The target is an ArnR1-like winged helix-turn-helix domain-containing protein from unclassified Caudoviricetes.

Target sequence: MRISGVQRNILLILAACFVKGIRSIDSVSLRDAVEYKEKAKVDRANFRKSCLTLVDNGLIMRIDTGEEIQINITPEGYEKALELRETTK

Starting minibinder: SEEERELEELARAVDEFEREFRELEEKARRGEATDEDYDRAERRGEELFERFIELSKRSGAPIKEFLDGLWWEFFDATLKFRRLRRGR

Computed backbone of the complex, before any changes:
């Protein structure tokens, strides 16, 4: 499976949050973190599309709480993040 | 160096933001927080976010390592702020 740069950063950020005990992140905050890592603004439509692709692949979950979208990494997503971290050397 | 001075200034601003957030959290618990209180905190958070991005573009190790650590403190505060605002 091929992973875009934005998708890669989403997984890496969510995995880092998970290690810190942060299991769920609202989509606005996640996009902010991706922008920090990218050092640039990330288009909202592109970000949403990237998240939906990761959901379709079973790597994250998008949970609509009625007030916002919460994003969680799945076990498969966490394993993928570890693989991605190893290949960035 | 200039990056070190900017990092120290940003650290102080994050400390102030966290202090103001704790005060806002207390006001909210007492039912005294206003829409302007939340709007002001949001604007301050947005300003800090832009400073993080700008400094990150110019920083290498070891400044980058400290900046990333400070970012996680700021990010945690931002998550708490959004949860607080959502729950009102």
């Amino acid at each position: 499976m091929r992973i875009s740069g934005v998708q890669r950063n989403i997984l890496l950020i969510l995995a880092a949050c998970f290690v810190k005990g942060i299991r769920s992140i609202d989509s606005v905050s996640l996009r902010d973190a991706v922008e920090y890592k990218e050092k640039a603004k990330v288009d909202r439509a592109n970000f949403r599309k990237s998240c939906l692709t990761l959901v379709d692949n079973g790597l994250i979950m998008r949970i609509d709480t009625g007030e916002e979208i919460q994003i969680n990494i799945t076990p498969e997503g966490y394993e993928k993040a570890l693989e991605l971290r190893e290949t960035t050397k | 160096s200039e990056e070190e001075r900017e990092l120290e200034e940003l650290a102080r601003a994050v400390d102030e933001f966290e202090r103001e957030f704790r005060e806002l959290e207390e006001k909210a618990r007492r039912g005294e927080a206003t829409d302007e209180d939340y709007d002001r905190a949001e604007r301050r958070g947005e300003e800090l976010f832009e400073r993080f991005i700008e400094l990150s573009k110019r920083s290498g190790a070891p400044i980058k390592e400290f900046l990333d650590g400070l970012w996680w403190e700021f990010f945690d505060a931002t998550l708490k702020f959004r949860r607080l605002r959502r729950g009102r």

All structures and binding changes here are computed, not measured, and reflect how a prediction rates each variant's interface.

The first design is I53F/W71I. In the binder's second helix, I53 grazes the target's Y36 and K39, while W71 in the third helix packs against target A33 and Y36. The pair is predicted to impair binding severely, leaving no reliable pose. Isoleucine may be a poor replacement for a flat ring at 71, but the two effects cannot be separated.

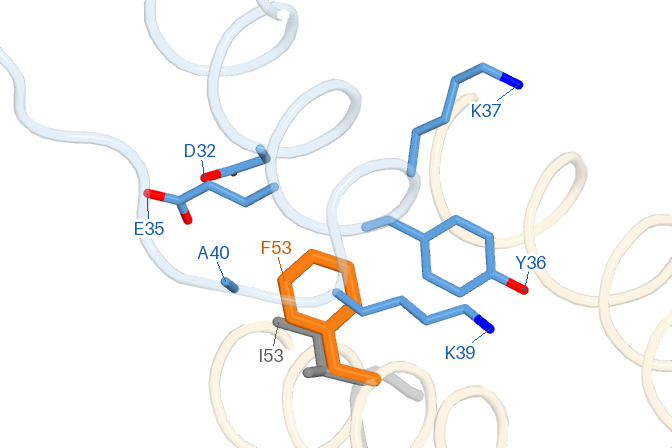
I53F overlaid on the earlier pose near target E35, Y36 and K39, with the old side chain gray, the new one orange and target residues blue. The close-ups each come from a single predicted structure, whose polar contacts are dashed; a bond that most other predictions lack is treated as absent in the text.

L79I changes a third-helix leucine that rests on I22 in a target loop. It ranks better and becomes the best design so far. I79 lies against target I25 instead, so branching closer to the backbone may suit this hydrophobic loop.

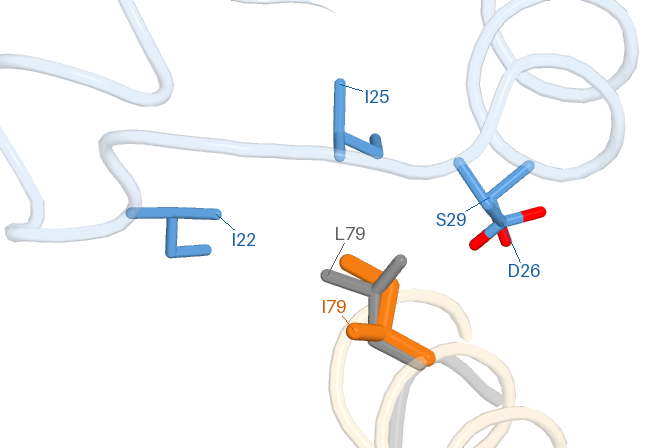
L79I beside target I22 and I25.

Next, L67W enlarges a third-helix residue that only brushes target Y36. The design ranks far worse than the best so far, and its placement is uncertain. There is probably too little room for tryptophan beside the tyrosine.

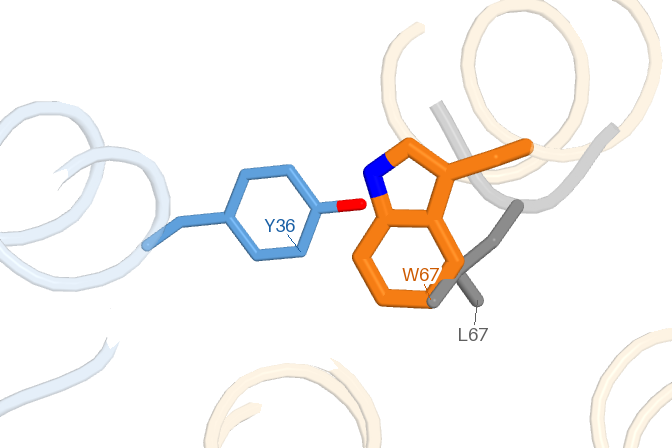
L67W overlaid on the earlier pose, with target Y36.

S56Y/L67Y/W72N alters both binder helices at the interface. S56 lightly touches target Y36 and K39, L67 skims Y36, and W72 covers A16, C17 and K20. Predicted binding falls sharply, and no dependable pose emerges. Crowding around Y36 and loss of the tryptophan's broad surface are both plausible causes.

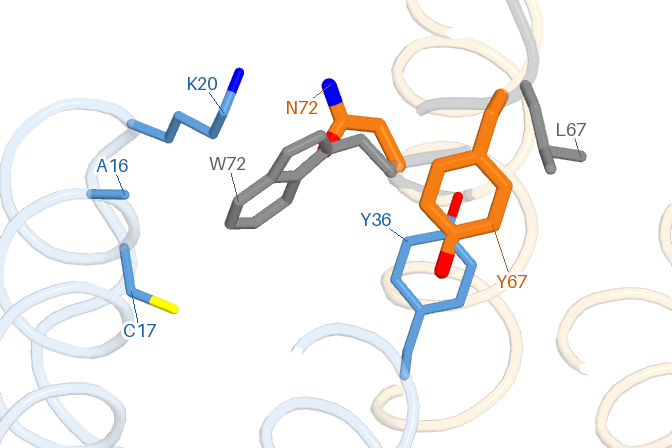
W72N and L67Y overlaid on the earlier pose, with target A16, C17, K20 and Y36.

R58K replaces a second-helix arginine that has no lasting target contact. The ranking is essentially unchanged, and R58 stays. Lysine keeps the positive charge and likewise leaves the target alone.

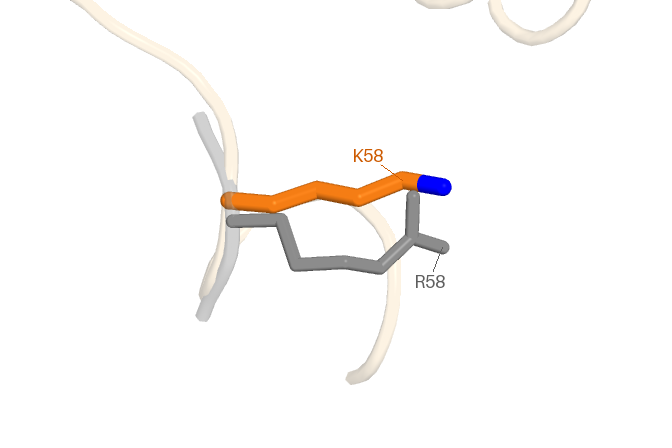
R58K, with no target residue close enough to draw.

R83L replaces another arginine without a steady partner, this time in the third helix. It is predicted to impair binding. Leucine makes no steady contact either, so the contacts do not explain the decline.

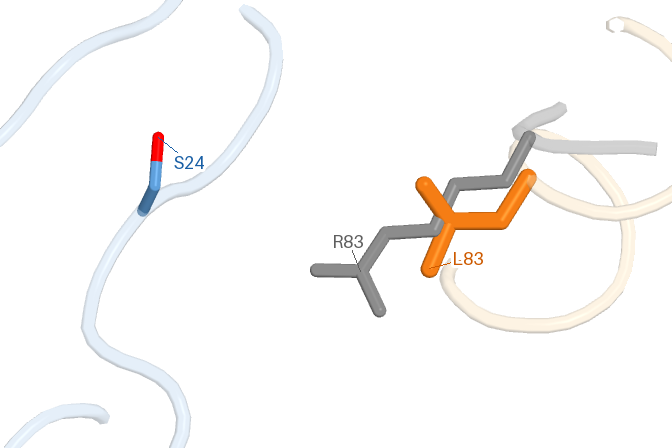
R83L near target S24.

S56V alone changes the serine at the edge of target Y36 and K39. This design ranks far worse, and the binder cannot be placed with confidence. Valine's branched side chain may be too wide where the helix approaches the target.

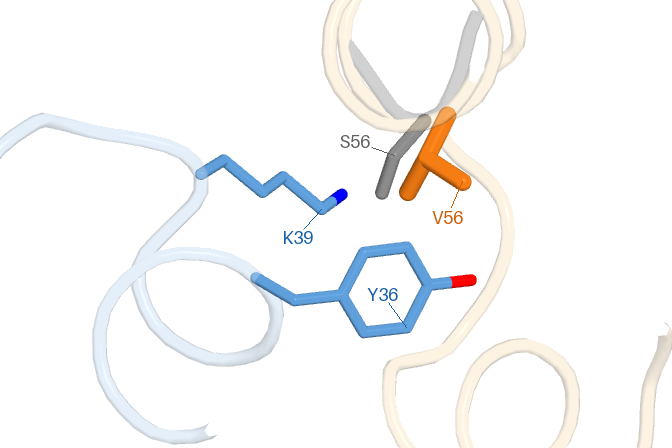
S56V overlaid on the earlier pose, with target Y36 and K39.

In the best design so far, which carries only L79I, I53 grazes target K39 and W71 lies against D32, A33 and Y36. Changing both with I53R/W71F is predicted to improve binding, and the pair is kept. R53 reaches along target E35, A40 and K41 and forms a salt bridge with E35, although it also nears the positive K41. F71 still packs against A33 and Y36. The added charge pair and a smaller ring could each contribute.

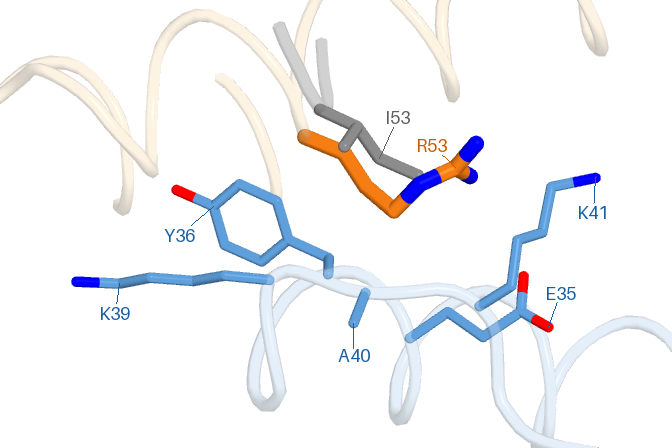
I53R among target E35, K39, A40 and K41.

F52T/R53K/R86E changes the binder's F52, which leans on target Y36, along with R53 and R86, which form salt bridges with target E35 and E68 respectively. The result ranks far worse and has no trustworthy pose. Threonine gives up aromatic packing, lysine shortens the reach toward E35, and glutamate could repel E68. Any of these might be responsible.

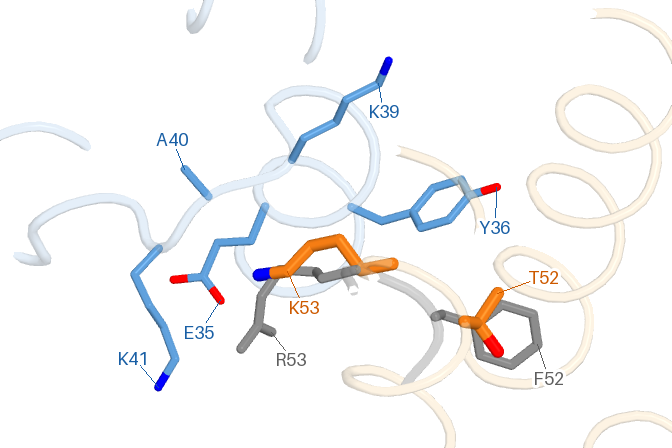
R53K and F52T overlaid on the earlier pose, with target E35, Y36 and K41.

D76E lengthens a third-helix acid that just reaches target I22. Predicted binding improves, making this the best design so far. E76 forms a salt bridge with target K20, and the binder's F75 gains packing against I13 and C17. The extra methylene probably brings the charge within reach of the lysine and may help the helix settle.

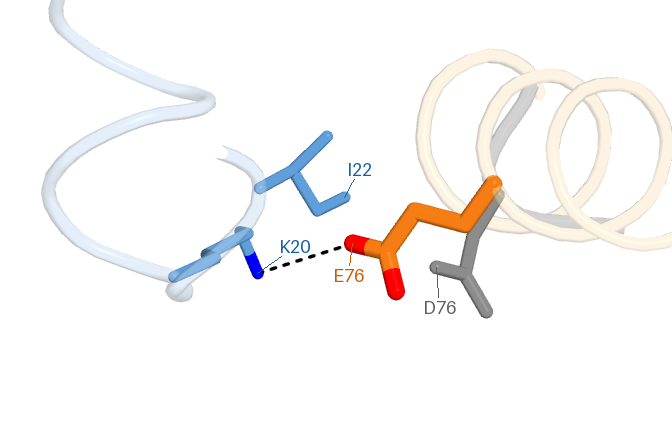
D76E with target K20 and I22.

R86A trims the arginine near the binder's C-terminus that pairs with target E68. The design ranks about the same and is not adopted. A86 hardly meets E68, suggesting that this peripheral salt bridge contributes little.

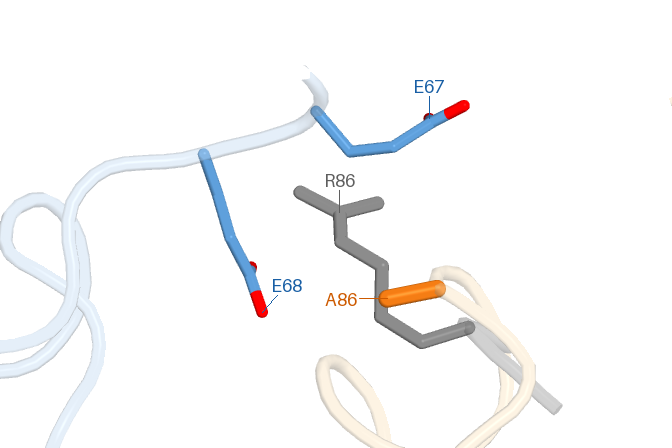
R86A near target E67 and E68.

S56A/R86A combines that substitution with a change to the serine now resting on target Y36. It ranks better, and both substitutions carry forward. A56 packs against Y36 and K39, while A86 again has only a glancing contact with E68. Because R86A alone made no clear difference, S56A is the likely source of the gain. A methyl group seems to fit where the bulkier valine did not.

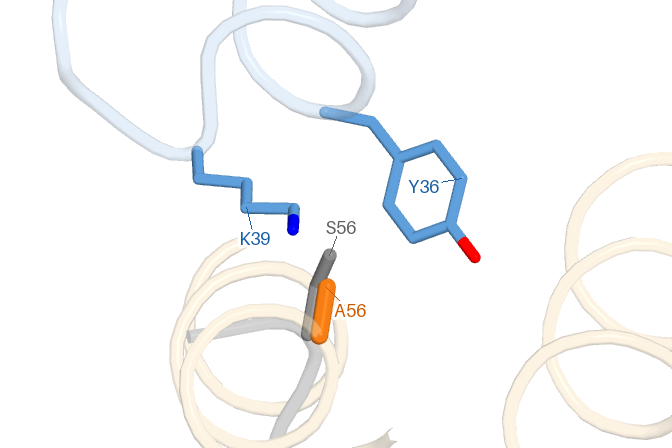
S56A beside target Y36 and K39.

F49R/R53L/E76D changes the second-helix F49, which lies against target D32, and the binder residues paired with target E35 and K20. Together they are predicted to impair binding. R49 gains a salt bridge with D32, the binder's E50 gains one with K41, and L53 packs along K39, A40 and K41. However, the bridges to E35 and K20 disappear, as does A56's packing on K39. The new charge pairs apparently do not make up for these losses.

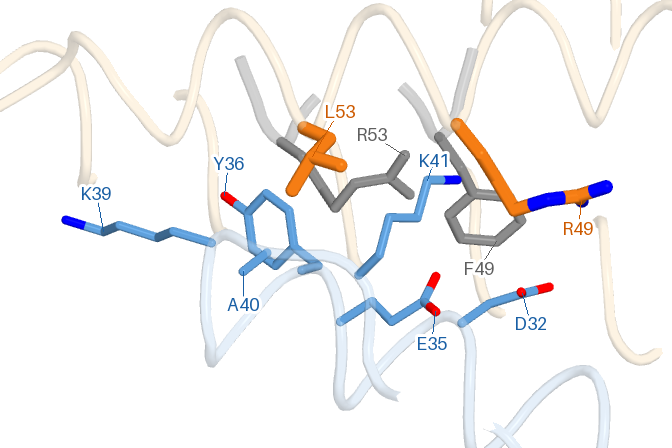
R53L and F49R with target D32, E35, K39, A40 and K41.

In E36A/F75L/I79F, the binder's E36 has no steady target contact, F75 spans target I13, C17, S29 and A33, and I79 currently touches I22. The design ranks far worse. A36 stays clear of the target, L75 retains only A33, and F79 spreads over I22, S24 and I25. The binder's R53 also loses target A40, and R83 loses a hydrogen bond it had by now formed with the backbone of S24. Reduced packing at 75 is a likely cost, though the larger ring at 79 may also shift the helix.

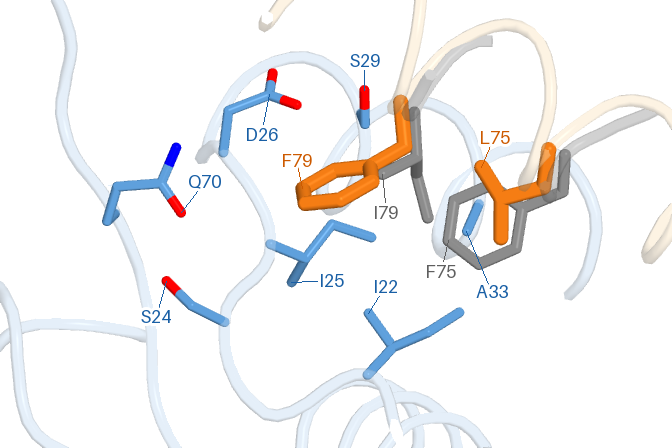
F75L and I79F with target I22, S24, I25, S29 and A33.

A41M/F49L/F66A changes the binder's A41 in the second helix and F66 in the third, neither in steady contact with the target, plus F49 against target D32. This combination is predicted to improve binding and becomes the best design so far. L49 keeps the D32 contact, M41 and A66 stay off the interface, and R53 gains packing on target K39. These modest contact changes do not clearly explain the gain, which may involve the binder's internal packing.

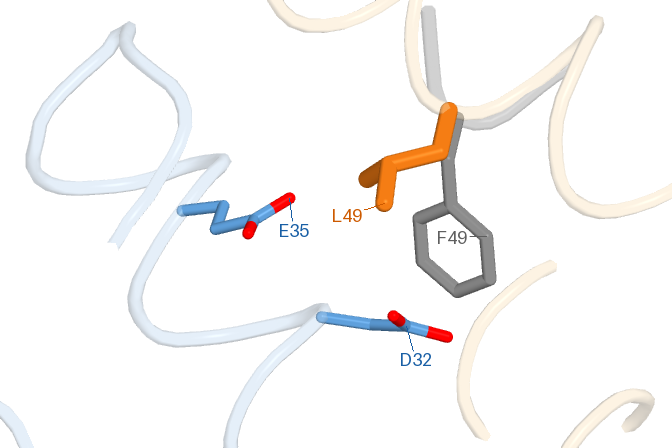
F49L near target D32 and E35.

F71I/I79Q replaces the ring against target A33 and Y36 and the isoleucine now against I25. A large loss of binding is predicted, with no reliable pose. Glutamine brings a polar group to a hydrophobic contact. Both designs with I71 also fare very poorly, hinting that a ring matters there, though neither tests it alone.

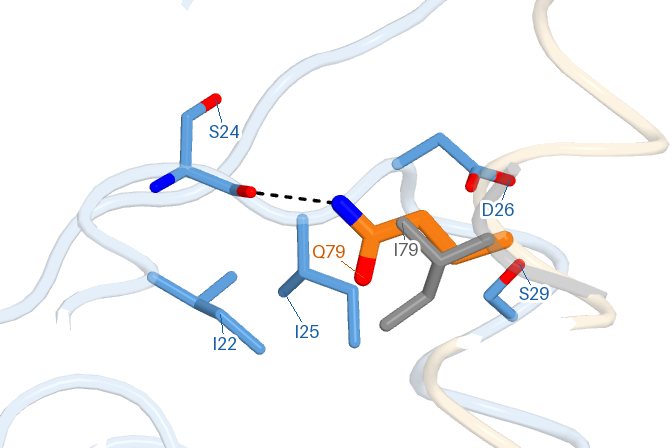
I79Q with target I22 and I25.

The best design overall carries A41M/F49L/I53R/S56A/F66A/W71F/D76E/L79I/R86A. It ranks far better than the start and has a confidently predicted interface.

Final sequence: SEEERELEELARAVDEFEREFRELEEKARRGEATDEDYDRMERRGEELLERFRELAKRSGAPIKEALDGLFWEFFEATIKFRRLRAGR

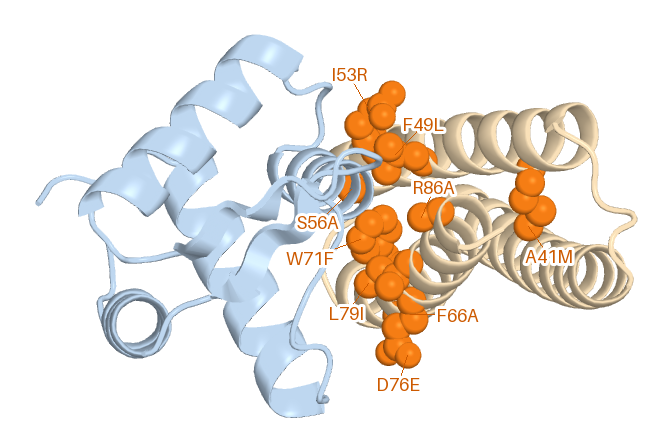
The final complex, with the target pale blue, the binder pale orange and side chains that differ from the start as orange spheres.

For this target, the predictions favor a closely fitted pocket around its Y36, formed by the binder's F52, A56, L67 and F71, with D68 supplying hydrogen bonds. Position 56 does best with alanine and 67 with its original leucine. Along the third helix, they favor keeping W72 over target A16, C17 and K20 and F75 against I13, C17, S29 and A33, with isoleucine at 79 for the I22 to I25 loop.

Around this hydrophobic core, the favored polar residues are long enough to reach their partners. R53 pairs with target E35, R82 with D32 and S29, and R83 with the backbone of S24. Glutamate is preferred to aspartate at 76, although its bridge to K20 is not among the final model's steady contacts, while arginine at 86 appears dispensable. The predictions argue against valine at 56, tryptophan at 67 and leucine at 83. On the weaker evidence of combined substitutions, they also discourage giving up the aromatic rings at 52, 71, 72 and 75 or making 79 polar.